# Fitting a minibinder to an Actinomycetes minor capsid protein

The surface this binder covers, on a minor capsid protein from Actinomycetes, is mostly loops, bordered by stretches of helix. It mixes acidic side chains, glycine-rich backbone and nonpolar patches. The binder is a helical miniprotein of 86 residues.

The target sequence, which may be one domain of the protein: MTAPENPPSLSEEFAELLDELGVATYDPAGVGGNVFVLGLPADPDLAVRVATYAGVESDSKHGYDEPNVQVWVRGPRGNPVAAERLAQRVYLACHGLRPRTLPGGTPVLSCIGNQAGPIYVGPDEHGRHELSVNFRVELRRRGLRNRT

The starting binder: QEPSEEYVERYARYMKRKGAGKKMAVLVAAEQYADIDEQIRFLEAVERKILEYLAEETDPAARERLRKNLELVREVLRELREERAQ

Structure prediction before any mutation:
């Protein structure tokens, strides 16, 4: 049996990128921090969720993908500016990133905001303010075990 | 209002597991509280937890992560206290 390398998902790599850029705190163990993958827990009130969605048709023959990365930001009900500031920092840190390798090894060629900044979505059922920041990410996916 | 004891512990354990972050990321964790006094109390609780962990931790790498993160927490606390005084 081959034991292929199990690379992290793009959502996990992007969450780790936010930590490396100093935007927020991602704990891969899922216990601490305030950046989360795919869902938002009940606490903390100021939190970030990273999710990916399929983009344009990928060219799997050459290993290119252009997925969308969506970053949701939720902030405390009494201070919508905190959520807005955090969402803006996500946008400014990630929009126009120069080519680099994500923390899990995936090369990223570009990361471009789909809008010119965060979009206010409104409060959740608990009055916590939510914003969305969306990116089109051009990346090269590393194939499993193609170097053995 | 008092910070969540559960979240304080979770955040401090993150600081033992991961290397030093950035000052702004620590501030963001505190900004879950709208009131500056609550932000300060949250970080003071985190500071106490880090000191407890340092008293017990023997792994040099974990100790270094905790020390660096303690410095960041203290820097943010200093800045919040200065802001409150204005």

Every structure and binding outcome here is a computed prediction, with no affinity measurement behind it. Each round mutates the working design, meaning the best binder so far.

## Round 1

What happens on changing alanine 29 to leucine, in the binder's second helix?

Prediction: The variant ranks worse and is dropped. Alanine only grazes target Asn34, and leucine rests more fully against it. Elsewhere, however, binder Tyr11, Tyr14 and Val28 lose their packing with target Thr25, Tyr26 and Leu46, respectively. Leucine's branched shape may fit only at its neighbours' expense.

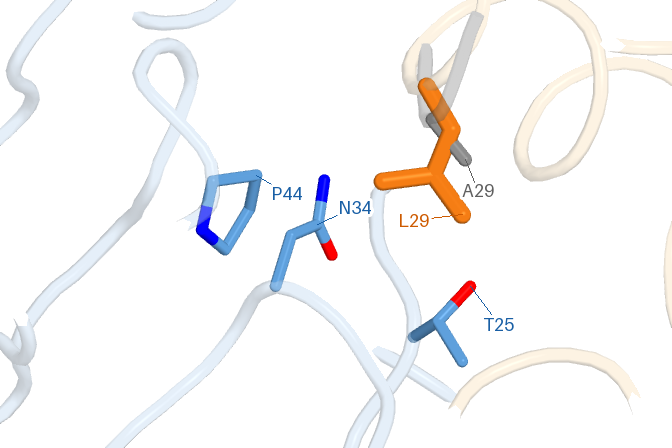
Alanine 29 to leucine, with the old side chain gray, the new one orange, and target Thr25, Asn34 and Pro44 blue. In every panel, a dashed line is a polar contact in that particular model; the text counts only contacts that most of the models share.

## Round 2

In a binder loop, what is the effect of alanine 34 to leucine?

Prediction: It comes out far behind. Alanine sits lightly against target Gly78 and Asn79, whereas the leucine variant cannot be placed reliably on the target. There may be little room beside this target loop, and alanine stays.

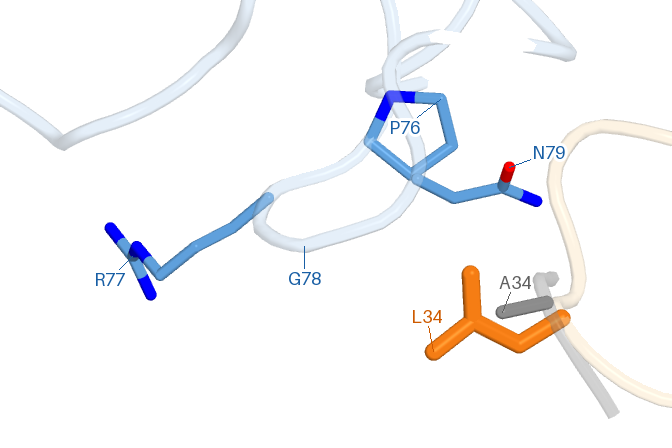
Alanine 34 to leucine, beside target Pro76, Arg77, Gly78 and Asn79.

## Round 3

How does valine 28 to glutamate, in the second helix, fare?

Prediction: Predicted affinity decreases sharply. Valine nestles against target Leu46 and Leu86; with glutamate, no dependable complex emerges. Burying a charge against these leucines would probably cost hydration with little in return.

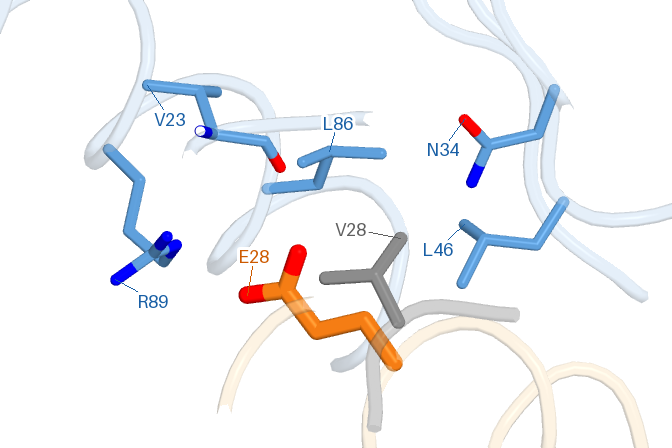
Valine 28 to glutamate, among target Leu46, Leu86 and Arg89.

## Round 4

What follows from pairing arginine 10 to isoleucine, in the first helix, with alanine 25 to glutamate, in the second?

Prediction: The pair makes a much poorer predicted binder. Binder Arg10 forms a salt bridge with target Asp43 and lies along Val31, hydrogen-bonding to its backbone, while binder Ala25 touches target Ala24. The variant's placement is uncertain. Isoleucine cannot supply those polar bonds, and glutamate adds negative charge near an acidic surface, so either could be responsible.

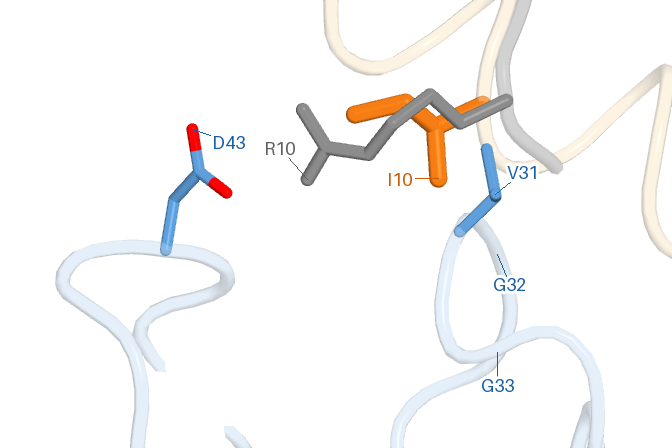
Arginine 10 to isoleucine, overlaid on the earlier design's pose, with target Val31 and Asp43.

## Round 5

Where does alanine 25 to asparagine rank on its own?

Prediction: It ranks worse than the working design. Asparagine keeps the contact with target Ala24, adds a hydrogen bond to its backbone and reaches Gly22, but binder Tyr14 loses touch with target Tyr26. The new bond may not repay that loss and the cost of dehydrating an amide.

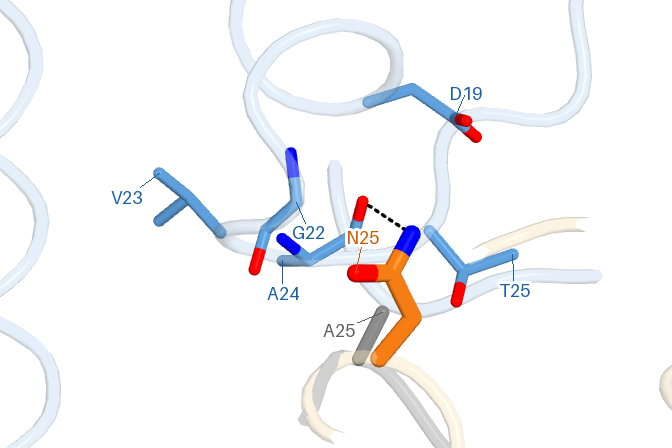
Alanine 25 to asparagine, near target Asp19, Gly22 and Ala24.

## Round 6

What does valine 28 to methionine do?

Prediction: The design falls far behind in the prediction. Valine's fit against target Leu46 and Leu86 gives way to an unresolved binding arrangement. Methionine is also nonpolar, which suggests that this spot needs a compact shape as well as hydrophobicity.

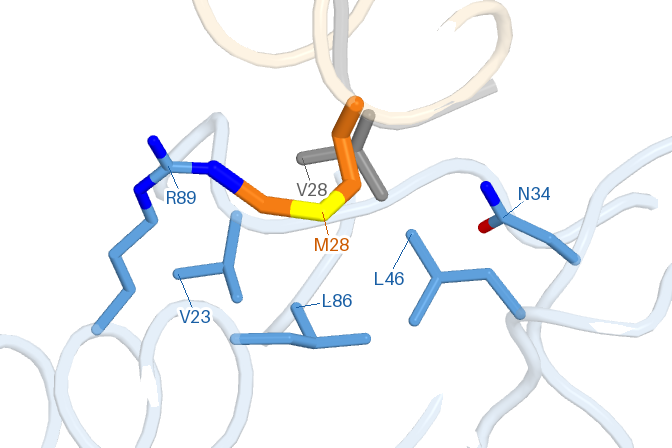
Valine 28 to methionine, facing target Val23, Leu46 and Leu86.

## Round 7

In the first helix, how does tyrosine 14 to asparagine compare?

Prediction: It ranks better, and Asn14 enters the working design. Tyrosine hydrogen-bonds to target Asp19 and spreads across Thr25, Tyr26 and Asp27. Of these, asparagine keeps only Asp27, while binder Arg17 gains contact with target Pro28. The contacts do not readily explain the gain, though a smaller residue might let the helix settle more comfortably on the loop.

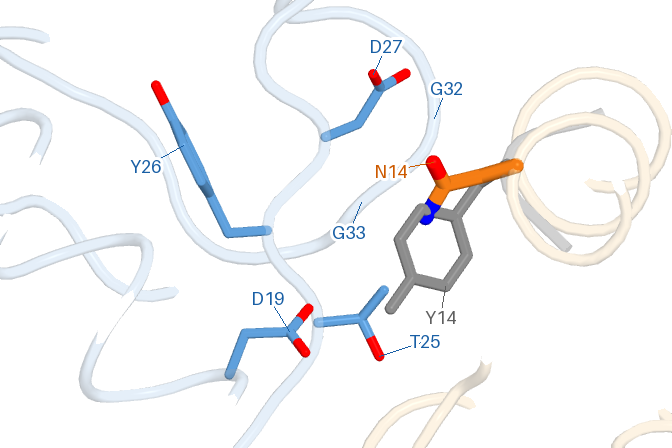
Tyrosine 14 to asparagine, with target Asp19, Thr25, Tyr26 and Asp27.

## Round 8

What if the first helix takes both tyrosine 7 to lysine and tyrosine 11 to phenylalanine?

Prediction: Predicted affinity decreases greatly. In the working design, binder Tyr7 leans on target Pro44 and hydrogen-bonds to the Gly33 backbone, and binder Tyr11 meets target Thr25. The variant has no trustworthy placement. Losing a ring against proline is a plausible cause, but the mutations are not tested separately.

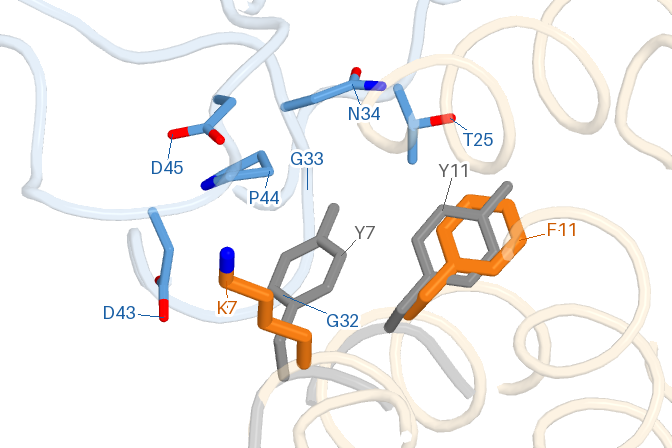
Tyrosine 7 to lysine and tyrosine 11 to phenylalanine, overlaid on the earlier pose, with target Thr25, Gly33 and Pro44.

## Round 9

How does tyrosine 7 to valine fare alongside lysine 22 to histidine, in the loop after the first helix?

Prediction: This combination ranks far worse. It alters both the ring against target Pro44 and the lysine against target Gly22, and the resulting complex is too uncertain to read. Valine may be too short to replace the ring, although histidine could also contribute.

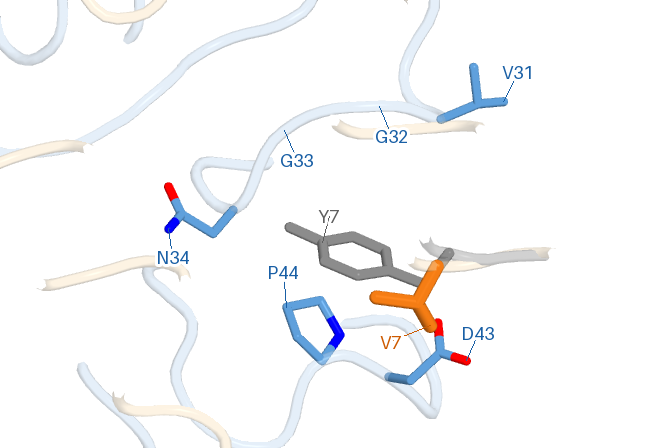
Tyrosine 7 to valine, overlaid on the earlier pose, near target Gly33 and Pro44.

## Round 10

In that same binder loop, what comes of lysine 18 to histidine?

Prediction: The result is a much poorer predicted binder. Lysine forms salt bridges with target Glu16 and Asp19; histidine, shorter and mostly neutral, lies against Pro28 instead. Binder Glu31 gains a backbone hydrogen bond with target Asn79, while binder Gln32 loses target Pro44. The missing charge pairing probably dominates.

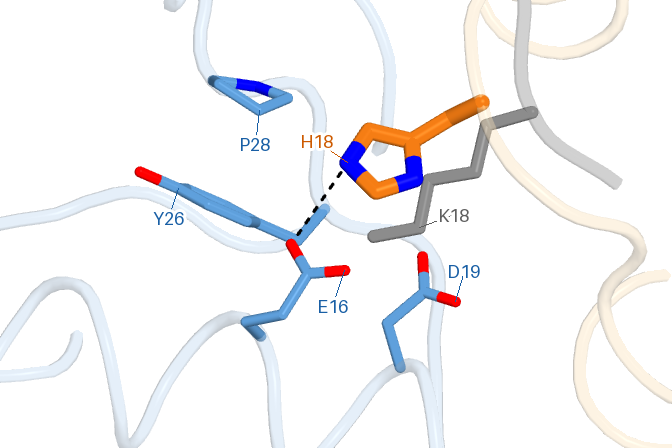
Lysine 18 to histidine, with target Glu16, Asp19, Tyr26 and Pro28.

## Round 11

What is the joint effect of asparagine 14 to aspartate and alanine 25 to phenylalanine?

Prediction: Together they come out far behind. Binder Asn14 and Ala25 touch target Asp27 and Ala24, respectively, but their replacements yield no credible docking. Aspartate may repel target Asp27, the rigid ring may crowd the target loop, or both.

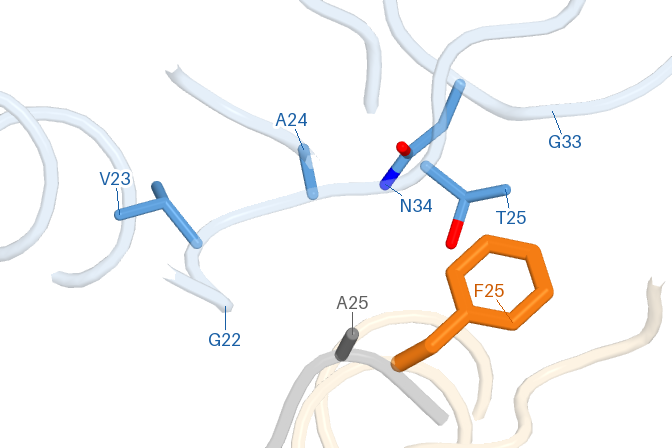
Alanine 25 to phenylalanine, beside target Gly22, Ala24 and Thr25.

## Round 12

How does the design respond to alanine 25 to glutamine?

Prediction: Predicted affinity increases, and Gln25 is carried forward. Glutamine retains the contact with target Ala24, adds Gly22, and hydrogen-bonds to the backbones of Asp19 and Ala24 and to the Asp19 side chain. It is one methylene longer than the asparagine of round 5, which apparently brings its amide within reach of target Asp19.

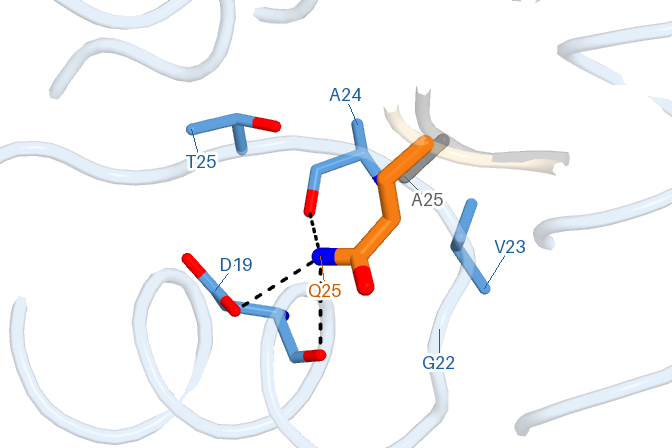
Alanine 25 to glutamine, with target Asp19, Gly22 and Ala24.

## Round 13

Where does valine 28 to serine leave the design?

Prediction: It ranks far worse. Serine hydrogen-bonds to target Asn34 but gives up Leu46 and Leu86. Binder Asn14 also loses a contact with target Gly32, and binder Arg17 its salt bridge to target Asp27. Taken with glutamate and methionine, this suggests that both valine's size and its nonpolar character matter.

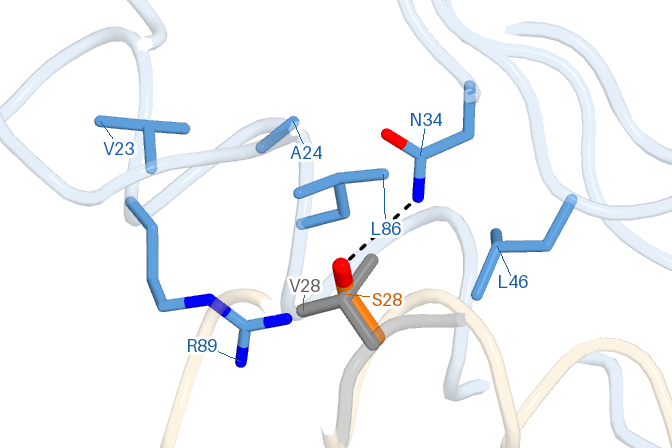
Valine 28 to serine, among target Asn34, Leu46 and Leu86.

## Round 14

What happens with lysine 18 to valine?

Prediction: There is a large decrease in predicted affinity. The salt bridges to target Glu16 and Asp19 disappear, as does a hydrogen bond to the Tyr26 backbone, and valine scarcely reaches Asp19. As with histidine, the likely problem is the loss of a long, positive side chain.

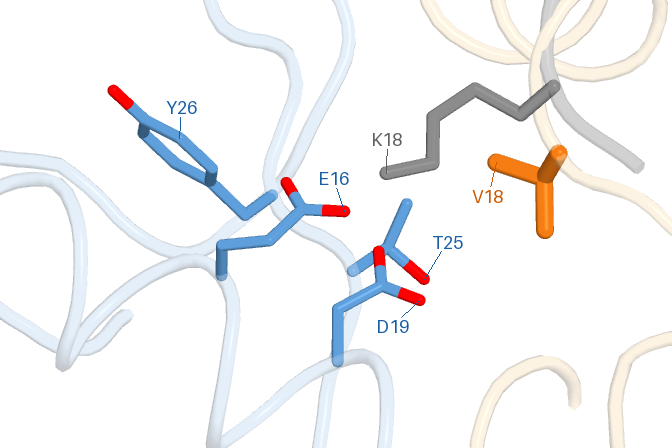
Lysine 18 to valine, opposite target Glu16, Asp19 and Tyr26.

## Round 15

How does alanine 29 to methionine perform with glutamate 38 to threonine, in the third helix?

Prediction: The pair comes out ahead, and both mutations are kept. Where alanine only brushes target Asn34, methionine lies against Thr25, Gly33 and Asn34. Its unbranched chain may follow this surface better than leucine's. Binder position 38 makes no lasting target contact before or after, so the contacts point toward methionine, but neither mutation's share is isolated.

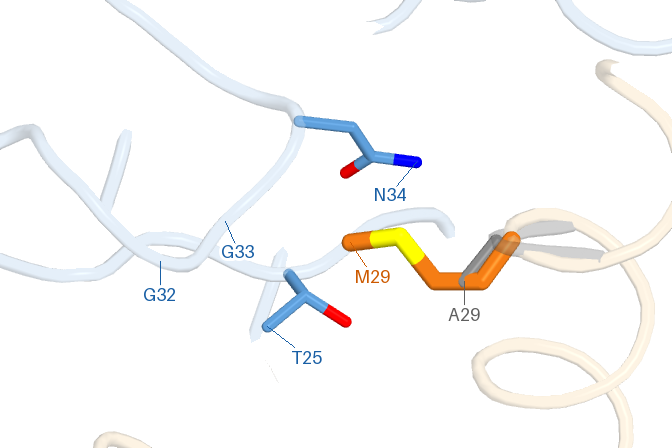
Alanine 29 to methionine, with target Thr25, Gly33 and Asn34.

## Round 16

At the end of the first helix, what does arginine 17 to tryptophan do?

Prediction: It gives a far poorer predicted binder. Arginine forms a salt bridge with target Asp27, and the tryptophan variant finds no convincing position on the target. Lost charge, added bulk or both may be responsible.

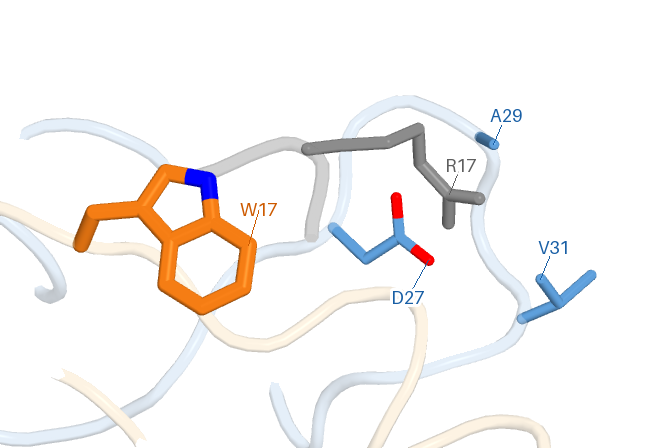
Arginine 17 to tryptophan, overlaid on the earlier pose, with target Asp27, Ala29 and Val31.

## Round 17

What is the effect of tyrosine 7 to phenylalanine?

Prediction: The variant ranks better and becomes the working design. Removing the hydroxyl ends the hydrogen bond to target Gly33, but the ring stays against Pro44, and binder Arg17 gains contact with target Ala29. The ring thus seems to be the useful part, consistent with rounds 8 and 9.

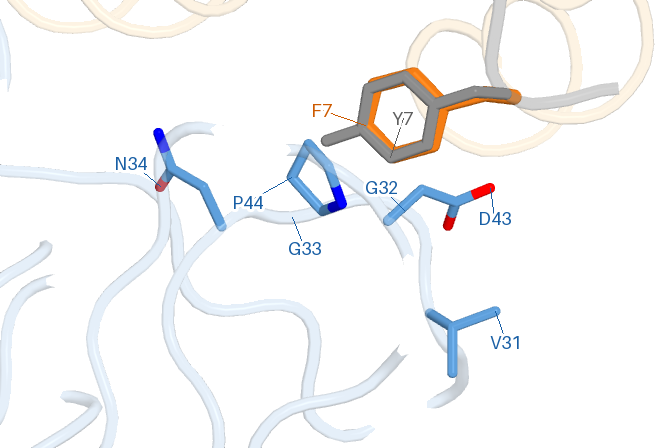
Tyrosine 7 to phenylalanine, near target Gly33 and Pro44.

## Round 18

In the third helix, how does glutamine 39 to leucine compare?

Prediction: It comes out behind, so glutamine stays. Glutamine makes glancing contact with target Asn79, while leucine has no persistent partner on the target. A polar residue may suit this edge better, though so faint a contact explains little.

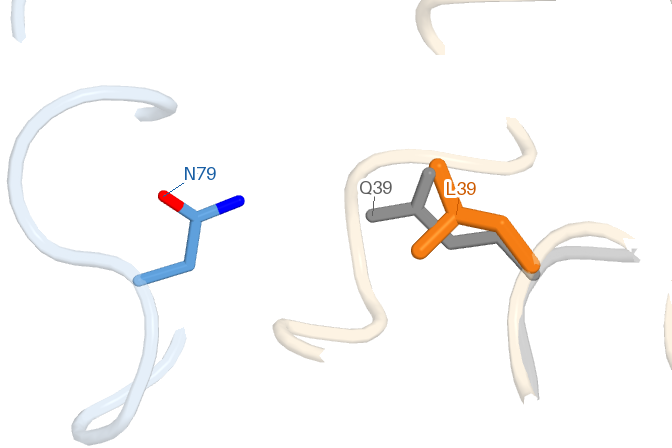
Glutamine 39 to leucine, beside target Asn79.

## What this target wants from a binder

The best design overall is that of round 17, which ranks far better than the start and has a confidently predicted interface. It carries tyrosine 7 to phenylalanine, tyrosine 14 to asparagine, alanine 25 to glutamine, alanine 29 to methionine and glutamate 38 to threonine.

Its sequence: QEPSEEFVERYARNMKRKGAGKKMQVLVMAEQYADIDTQIRFLEAVERKILEYLAEETDPAARERLRKNLELVREVLRELREERAQ

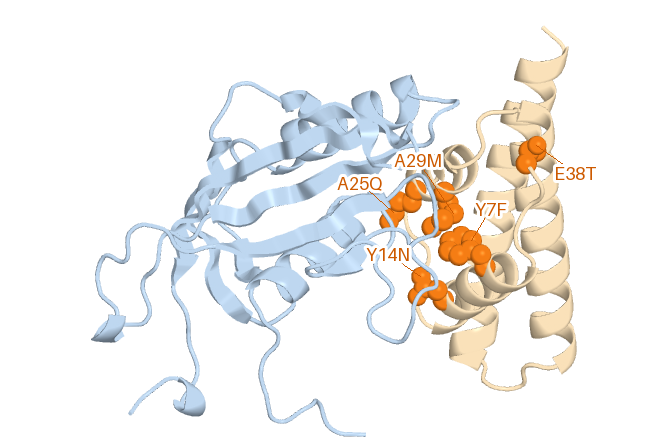
The whole final complex, with the target pale blue, the binder pale orange and the side chains that differ from the start as orange spheres.

The predictions favor long, positive side chains opposite the target's acids: binder Lys18 at target Glu16 and Asp19, binder Arg17 at target Asp27, and probably binder Arg10 at target Asp43, though that arginine is changed only in a pair. They favor neutral amides nearby, with a small asparagine at binder position 14 and, at 25, a glutamine long enough to reach target Asp19.

The favored nonpolar contacts depend on shape: compact binder Val28 against target Leu46 and Leu86, the ring of binder Phe7 against target Pro44, and small binder Ala34 beside target Gly78 and Asn79. Flexible binder Met29 appears to suit target Gly33 and Asn34, although it is tested only together with binder Thr38.

The predictions argue against removing the salt bridges, making binder position 28 charged, polar or longer, and placing leucine at 29, 34 or 39. They also caution against trading existing packing for a new hydrogen bond, as asparagine at 25 and serine at 28 do.